A methionine on one helix of the transcriptional regulator MntR gives this binding site a nonpolar patch, shared with nearby alanines and leucines and bordered by charged side chains. The binder is a nanobody, and residues are numbered sequentially along each chain, not by an antibody scheme. Every structure and every effect on binding described here is predicted by computation rather than measured.

The target sequence: MSDGPESQADRFSKARSERASALLEDYTELIADLTDEHGEARLVDIARAMGIAHPTAAKAVSRLKREGLATSRPYRGVFLTEAGEAMAEKARIRHALVFDLLLAIGVPKEAAELDAEGIEHHVSDETLTAFEAFLRKG

The starting nanobody: QLQLVESGGGLVQAGGSLRLSCTASGSTYAMGWFRQGPGKEREFVAYILVESGGTYYADSVKGRFTISRDNAKNTLYLQMNSLKSEDTAVYYCAAVPEGSTDEEFVWGKGTRVTVSS

A model of the two together, with the target as the first chain:
Amino acid sequence: MSDGPESQADRFSKARSERASALLEDYTELIADLTDEHGEARLVDIARAMGIAHPTAAKAVSRLKREGLATSRPYRGVFLTEAGEAMAEKARIRHALVFDLLLAIGVPKEAAELDAEGIEHHVSDETLTAFEAFLRKG
Amino acid sequence: QLQLVESGGGLVQAGGSLRLSCTASGSTYAMGWFRQGPGKEREFVAYILVESGGTYYADSVKGRFTISRDNAKNTLYLQMNSLKSEDTAVYYCAAVPEGSTDEEFVWGKGTRVTVSS
């Protein structure tokens, strides 16, 4: 069965949309984690944790603010909005689901941790639903 | 200035369904629904990113509510199923206008939803 141009274009559009939100999800998850650990998420800590330059982290935070996912105040760090917290929670659930699936099929824990991080942004909602159903039956 | 016009609120029995609409007068980066119940603070319900189409929900509505958007009509929807009395609130459309340099939402005037037992 061959893919037509319309069907292939649909797949590219969906994949592009999922990749476009992946970085926002990573940043909101990190901001949530830093806030849980330290009571605040400072730009310097975001940059360090992501392994990126400070100006790059600042641009990412600006993007989060433009999307209504974060706010910041001088001398107070970066704060998620309620929408940003919902995004972070979705990312945490996806990470946990992929990790648990990898463990269930026999991947050793250390490899599963690394591979979950690498895989989680490339898994569609439909696939995550199937993973969850599989785990529920196990 | 961006204008948001909500519609679709009303009275519905518990277990029922209702669909809210919000038409935006211009382009937005993101849109969402918030609600304020009697004597309560405004709370987040659902959010959609316009470019990516990613959707995000408060725990209290997951599985029951679906946010969606018709890009051609600049219209945001909230499909509310399996409604409960605690869903009774004024529902507000909110958006981040495209080109905005501030961090504040633009808000609609709200549409009332009442769920009777």

Each mutant is made from the best design so far, called the template, and compared with it. The first is Y29Q/L49D/Y56R. In the starting nanobody, Tyr29 rests against target Arg66 and Leu49 against target Met87, while Tyr56 hydrogen-bonds to MntR's Glu25 and lies over its Ala86, Met87 and Lys90. Predicted affinity is far lower, and no reliable pose emerges. Placing charges against the methionine is a plausible cause, but the changes cannot be judged separately.

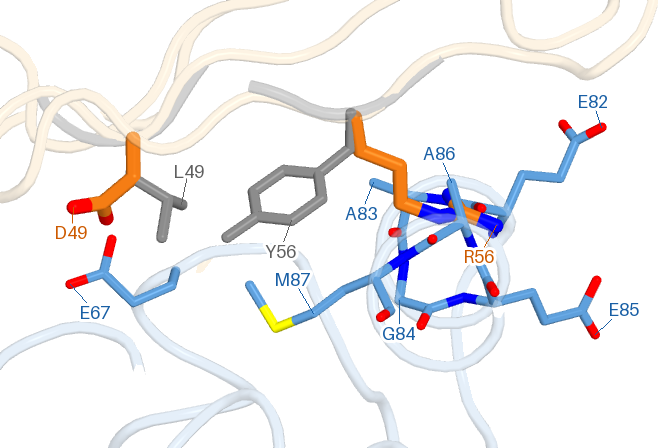
Y56R and L49D are laid onto the template's pose near target Glu67, Ala86 and Met87, with old side chains gray, new ones orange and target residues blue. Dashes in these pictures mark polar contacts in a single prediction; some don't hold up in repeat predictions, and the text doesn't count them.

Y29S replaces the ring that leans on target Arg66 with a small polar side chain. The change is predicted to be tolerated, with no clear gain, so the template stays. Binder Ser29 hydrogen-bonds to the arginine's backbone, and Leu49 gains contact with target Glu67, which may make up for the lost packing.

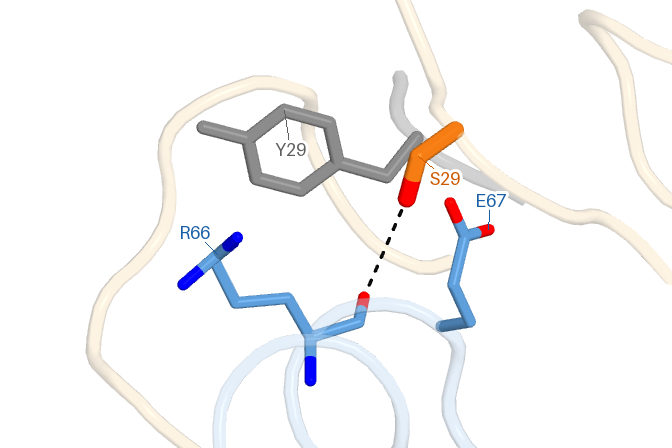
Y29S is shown beside target Arg66 and Glu67.

Next comes Y47R/T55E/F105H. Binder Tyr47 hydrogen-bonds to the backbone of MntR's Glu67 and touches its Leu69 and Ala83. Binder Thr55 makes a backbone hydrogen bond to target Lys90, and Phe105 grazes target Gly68. The combination is predicted to be severely damaging. No dependable complex is modelled, perhaps because arginine suits the tyrosine's nonpolar neighbours poorly, though any of the changes could be responsible.

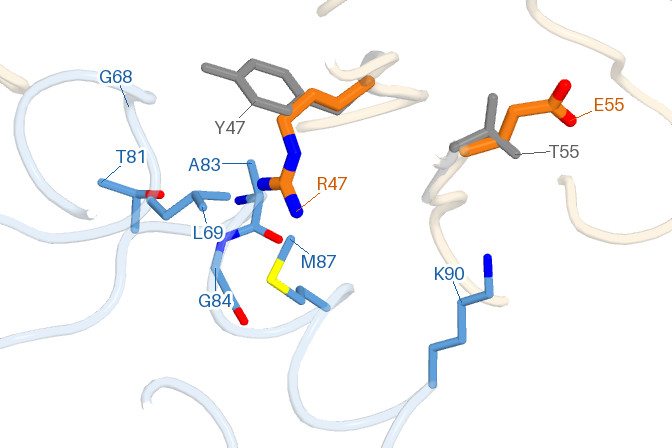
Y47R and T55E are overlaid on the template's pose near target Leu69, Ala83 and Lys90.

L49Y puts an aromatic ring where the binder's leucine meets target Met87. Predicted affinity is much lower. The new contacts are uncertain, but a long, rigid side chain may not fit the space that leucine fills.

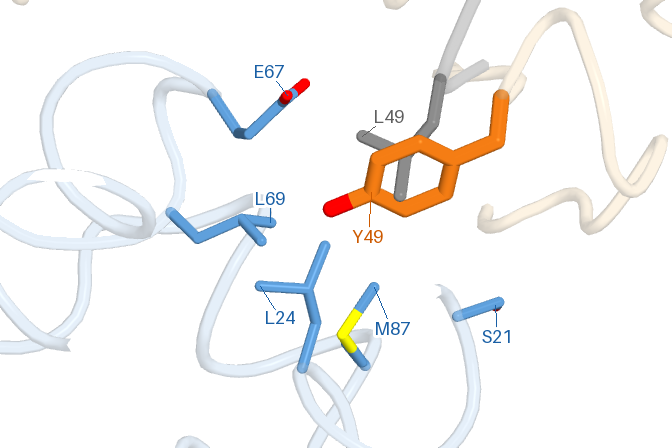
L49Y appears among target Leu24, Glu67, Leu69 and Met87.

With S52L, the small serine lying against target Ser17 becomes larger and nonpolar. This is predicted to be highly damaging, and the nanobody has no convincing placement. The target helix probably passes too close to admit extra bulk.

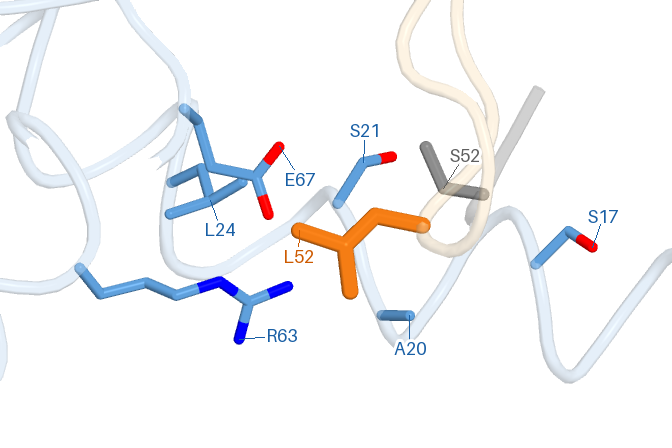
S52L is laid onto the template's pose by target Ser17, Ala20 and Ser21.

Binder Val96 only brushes target Arg66, Glu67 and Gly68, and V96S gives this position a hydroxyl. Predicted affinity is about the same, and the change is not kept. Ser96 hydrogen-bonds to the backbone of target Arg66. Target Glu67 now contacts binder Ser96, Tyr29 and Phe105, and target Leu24 meets binder Leu49. Added contacts evidently need not add up to a better design.

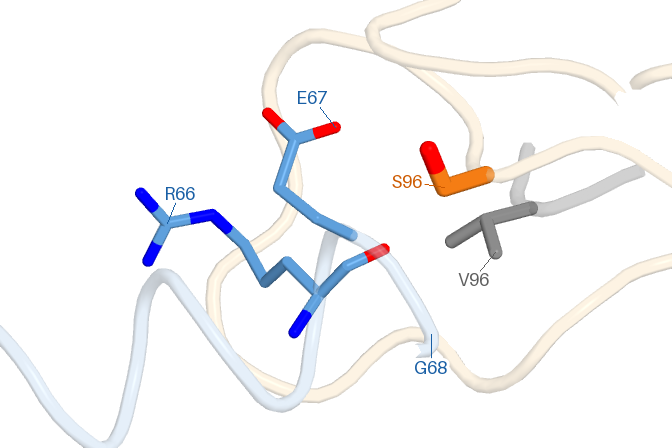
V96S is drawn with target Arg66, Glu67 and Gly68.

A30R introduces a long, positive side chain where the binder's alanine just reaches target Glu67. The result is a far lower predicted affinity, without a trustworthy pose. An opposite charge nearby does not guarantee a salt bridge, and arginine may simply lack room here.

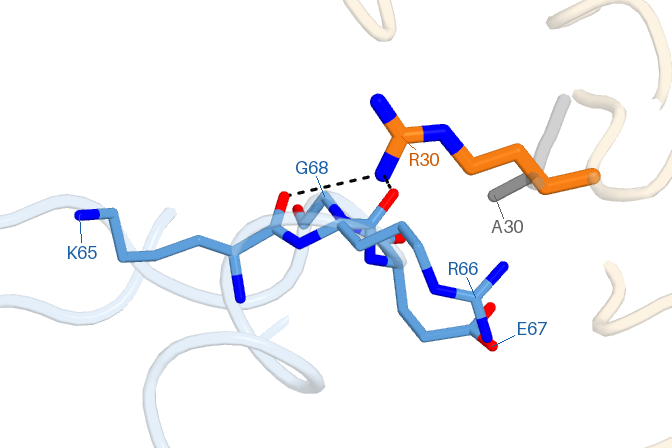
A30R is shown near target Lys65, Arg66, Glu67 and Gly68.

Y56H shrinks the ring that bonds to target Glu25 and covers target Ala86, Met87 and Lys90. It is predicted to be very damaging, and the binding geometry is left unresolved. Histidine, shorter and more polar, may neither reach the glutamate nor cover the nonpolar patch as well.

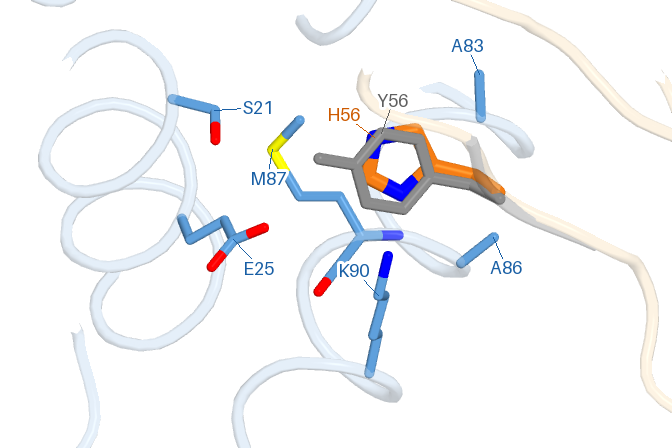
Y56H is superimposed on the template's pose beside target Glu25, Ala86, Met87 and Lys90.

E103Q removes the charge from a binder residue that sits against target Lys65. Predicted affinity is higher, and this mutant becomes the template. Gln103 touches the same lysine, so the contacts do not explain the gain.

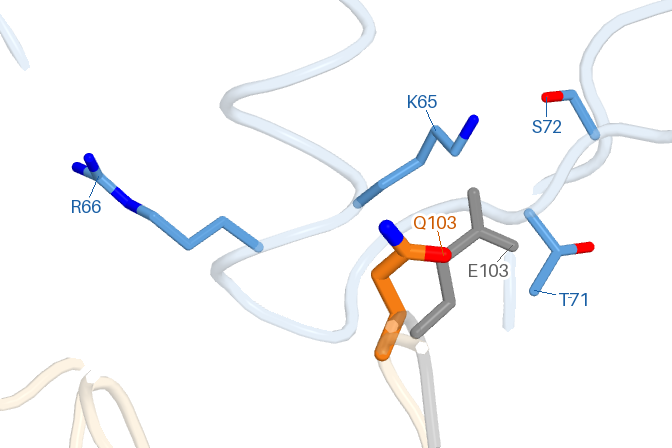
E103Q appears with target Lys65, Thr71 and Ser72.

Y29S is now made alongside binder Gln103, again removing the ring from target Arg66. Predicted affinity is essentially unchanged, and the template keeps its tyrosine. Serine once more bonds to the arginine's backbone, suggesting an even trade of packing for a hydrogen bond.

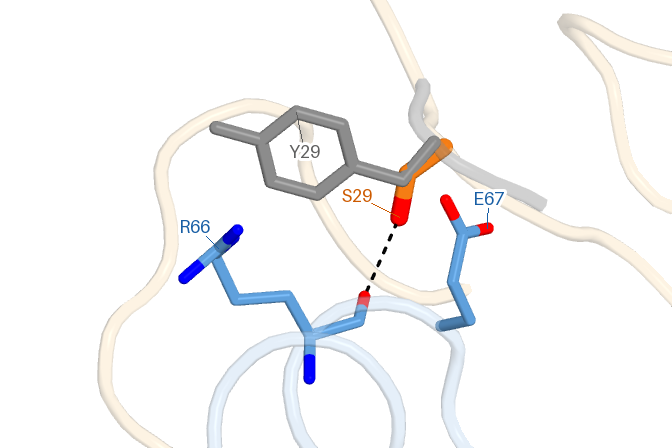
Y29S is drawn next to target Arg66 and Glu67.

V96K places a lysine where the binder's valine skims target Arg66, Glu67 and Gly68. In this template it is predicted to be strongly damaging. With no credible pose, the cause is unclear, although the long, charged chain may be hard to accommodate among its present neighbours.

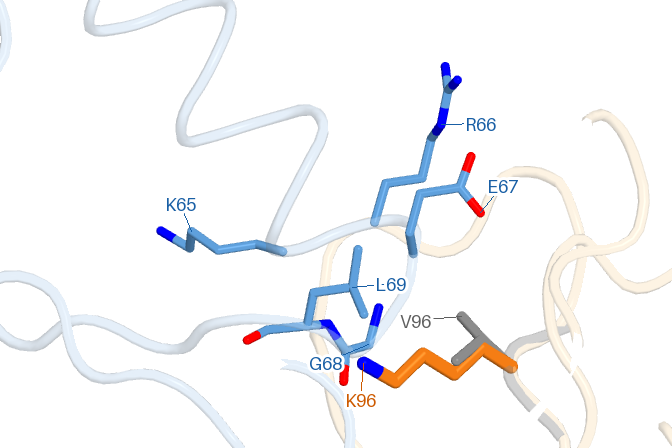
V96K is laid onto the template's pose near target Arg66, Glu67 and Gly68.

Y56F deletes the hydroxyl that bonds to target Glu25, leaving the ring that meets target Ala86, Met87 and Lys90. Predicted affinity is lower. Phe56 retains only the alanine and methionine contacts, and the nanobody shifts. Binder Phe44 leaves target Glu82 and Ala83, and binder Thr55 loses its bond to target Lys90. In exchange, target Glu82 gains packing from binder Phe34 and a salt bridge from binder Arg42, while binder Leu49 reaches target Leu24. The hydroxyl thus seems to help position the whole interface.

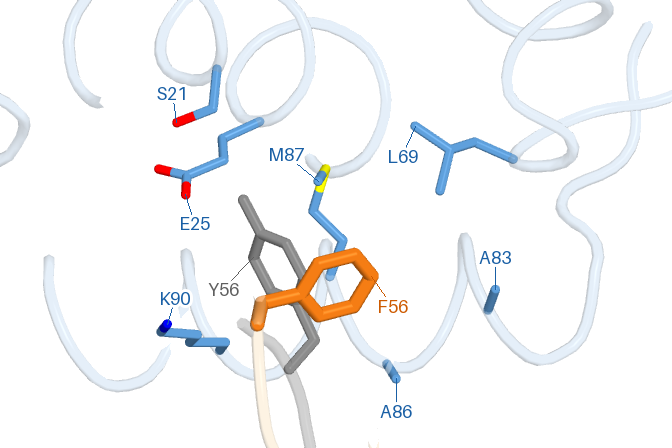
Y56F is shown among target Glu25, Ala86, Met87 and Lys90.

S52N swaps the binder serine touching target Ser17 for a somewhat larger residue that is still polar. Predicted affinity falls steeply, and no pose can be trusted. Since leucine and asparagine both fare badly, size is a likelier problem than polarity.

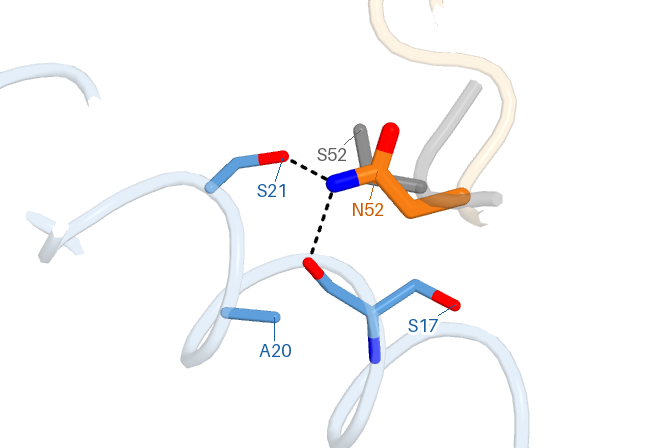
S52N is overlaid on the template's pose by target Ser17, Ala20 and Ser21.

F105Y adds a hydroxyl to the binder ring that lightly touches target Gly68. This change is predicted to be advantageous and joins E103Q in the template. Tyr105 hydrogen-bonds to the glycine's backbone. Because glycine has no side chain, its backbone tends to be accessible, and the hydroxyl probably turns a glancing contact into a specific one.

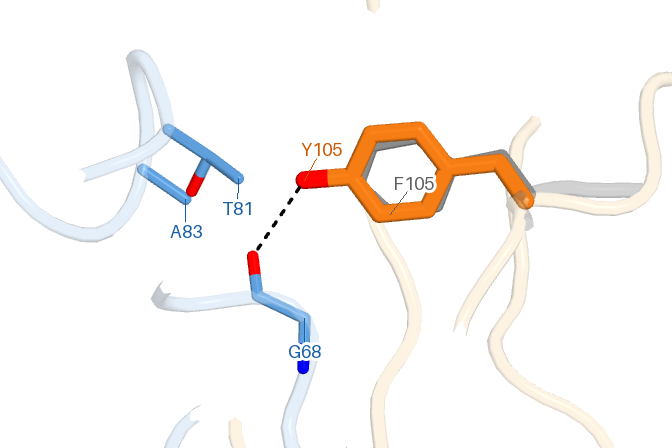
F105Y appears beside target Gly68, Thr81 and Ala83.

Y29S/V96K/Q103E alters the tyrosine on target Arg66, the valine at the edge of target Arg66, Glu67 and Gly68, and the glutamine on target Lys65. Predicted affinity is higher, and all three changes enter the template. Binder Ser29 bonds to the backbone of target Arg66, and Lys96 lies along target Arg66 and Gly68. The restored Glu103 forms a salt bridge with MntR's Lys65, touches its Thr71 and hydrogen-bonds to the backbone of its Ser72. Binder Tyr105 also settles against target Gly68, and binder Glu51 no longer sits near the like charge of target Glu67.

Earlier, Lys96 was predicted to be strongly damaging and Gln103 was preferred to glutamate, so context matters in this nanobody. Perhaps Ser29 makes room for the lysine, or Tyr105 steadies the arrangement, but no mutant isolates either effect.

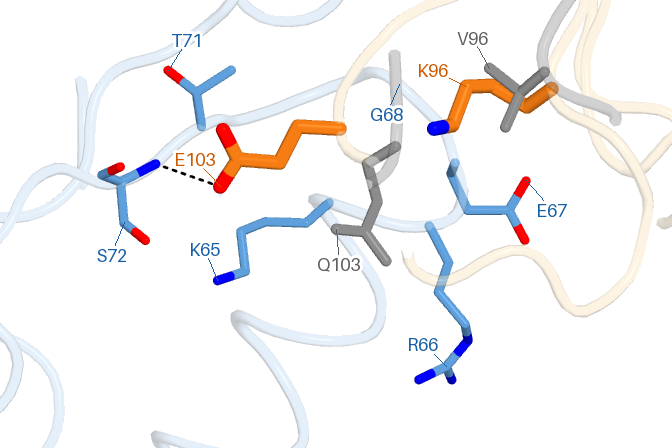
Q103E and V96K are drawn with target Lys65, Arg66, Gly68, Thr71 and Ser72.

L49V shortens the binder leucine, which now contacts target Glu67 and Met87. It is predicted to be tolerated, without real benefit, and the template stands. Val49 makes only faint contact with target Leu24, Glu67 and Met87. This position appears to accept a smaller aliphatic residue more readily than a large ring.

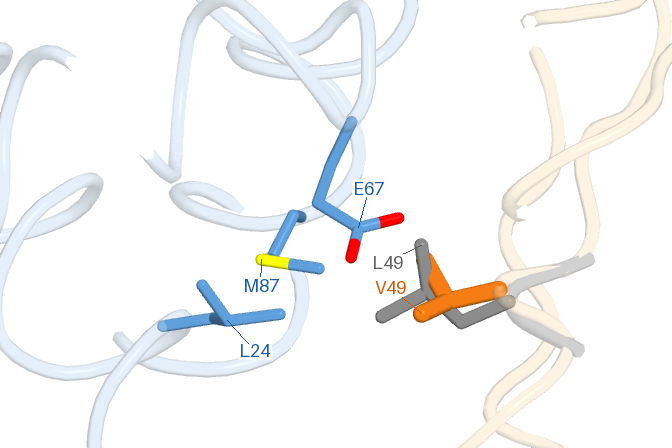
L49V is shown with target Leu24, Glu67 and Met87.

The best design overall differs from the start by Y29S/V96K/F105Y. Its predicted affinity is far higher than the starting nanobody's, and its interface is modelled with confidence.

Its sequence: QLQLVESGGGLVQAGGSLRLSCTASGSTSAMGWFRQGPGKEREFVAYILVESGGTYYADSVKGRFTISRDNAKNTLYLQMNSLKSEDTAVYYCAAKPEGSTDEEYVWGKGTRVTVSS

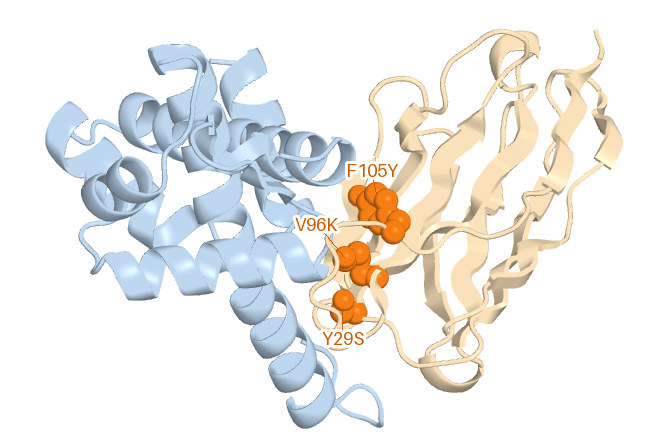
The whole final complex shows MntR in pale blue and the nanobody in pale orange, with side chains that differ from the start as orange spheres.

Against MntR, the predictions favor aromatic and aliphatic side chains over the nonpolar patch. Binder Tyr56 covers target Met87 and does best with its hydroxyl bonded to target Glu25, while binder position 49 suits leucine or valine. Binder Phe44 and Tyr47 extend the packing over target Ala83. Polar support comes from binder Glu51, which forms a salt bridge with target Arg63, and binder Thr55, bonded to target Lys90, although none of these last four binder residues is changed alone.

Along the target's stretch from Lys65 to Ser72, the predictions favor side chains that hydrogen-bond to backbone: binder Tyr105, together with Ser29 and Glu103 taken as a set with the packing of Lys96. In the binder, they argue against enlarging Ser52, putting arginine at 30 or tyrosine at 49, replacing Tyr56, and adding Lys96 without its accompanying changes. Charges facing the nonpolar patch also look unfavorable, though that evidence comes only from combined changes.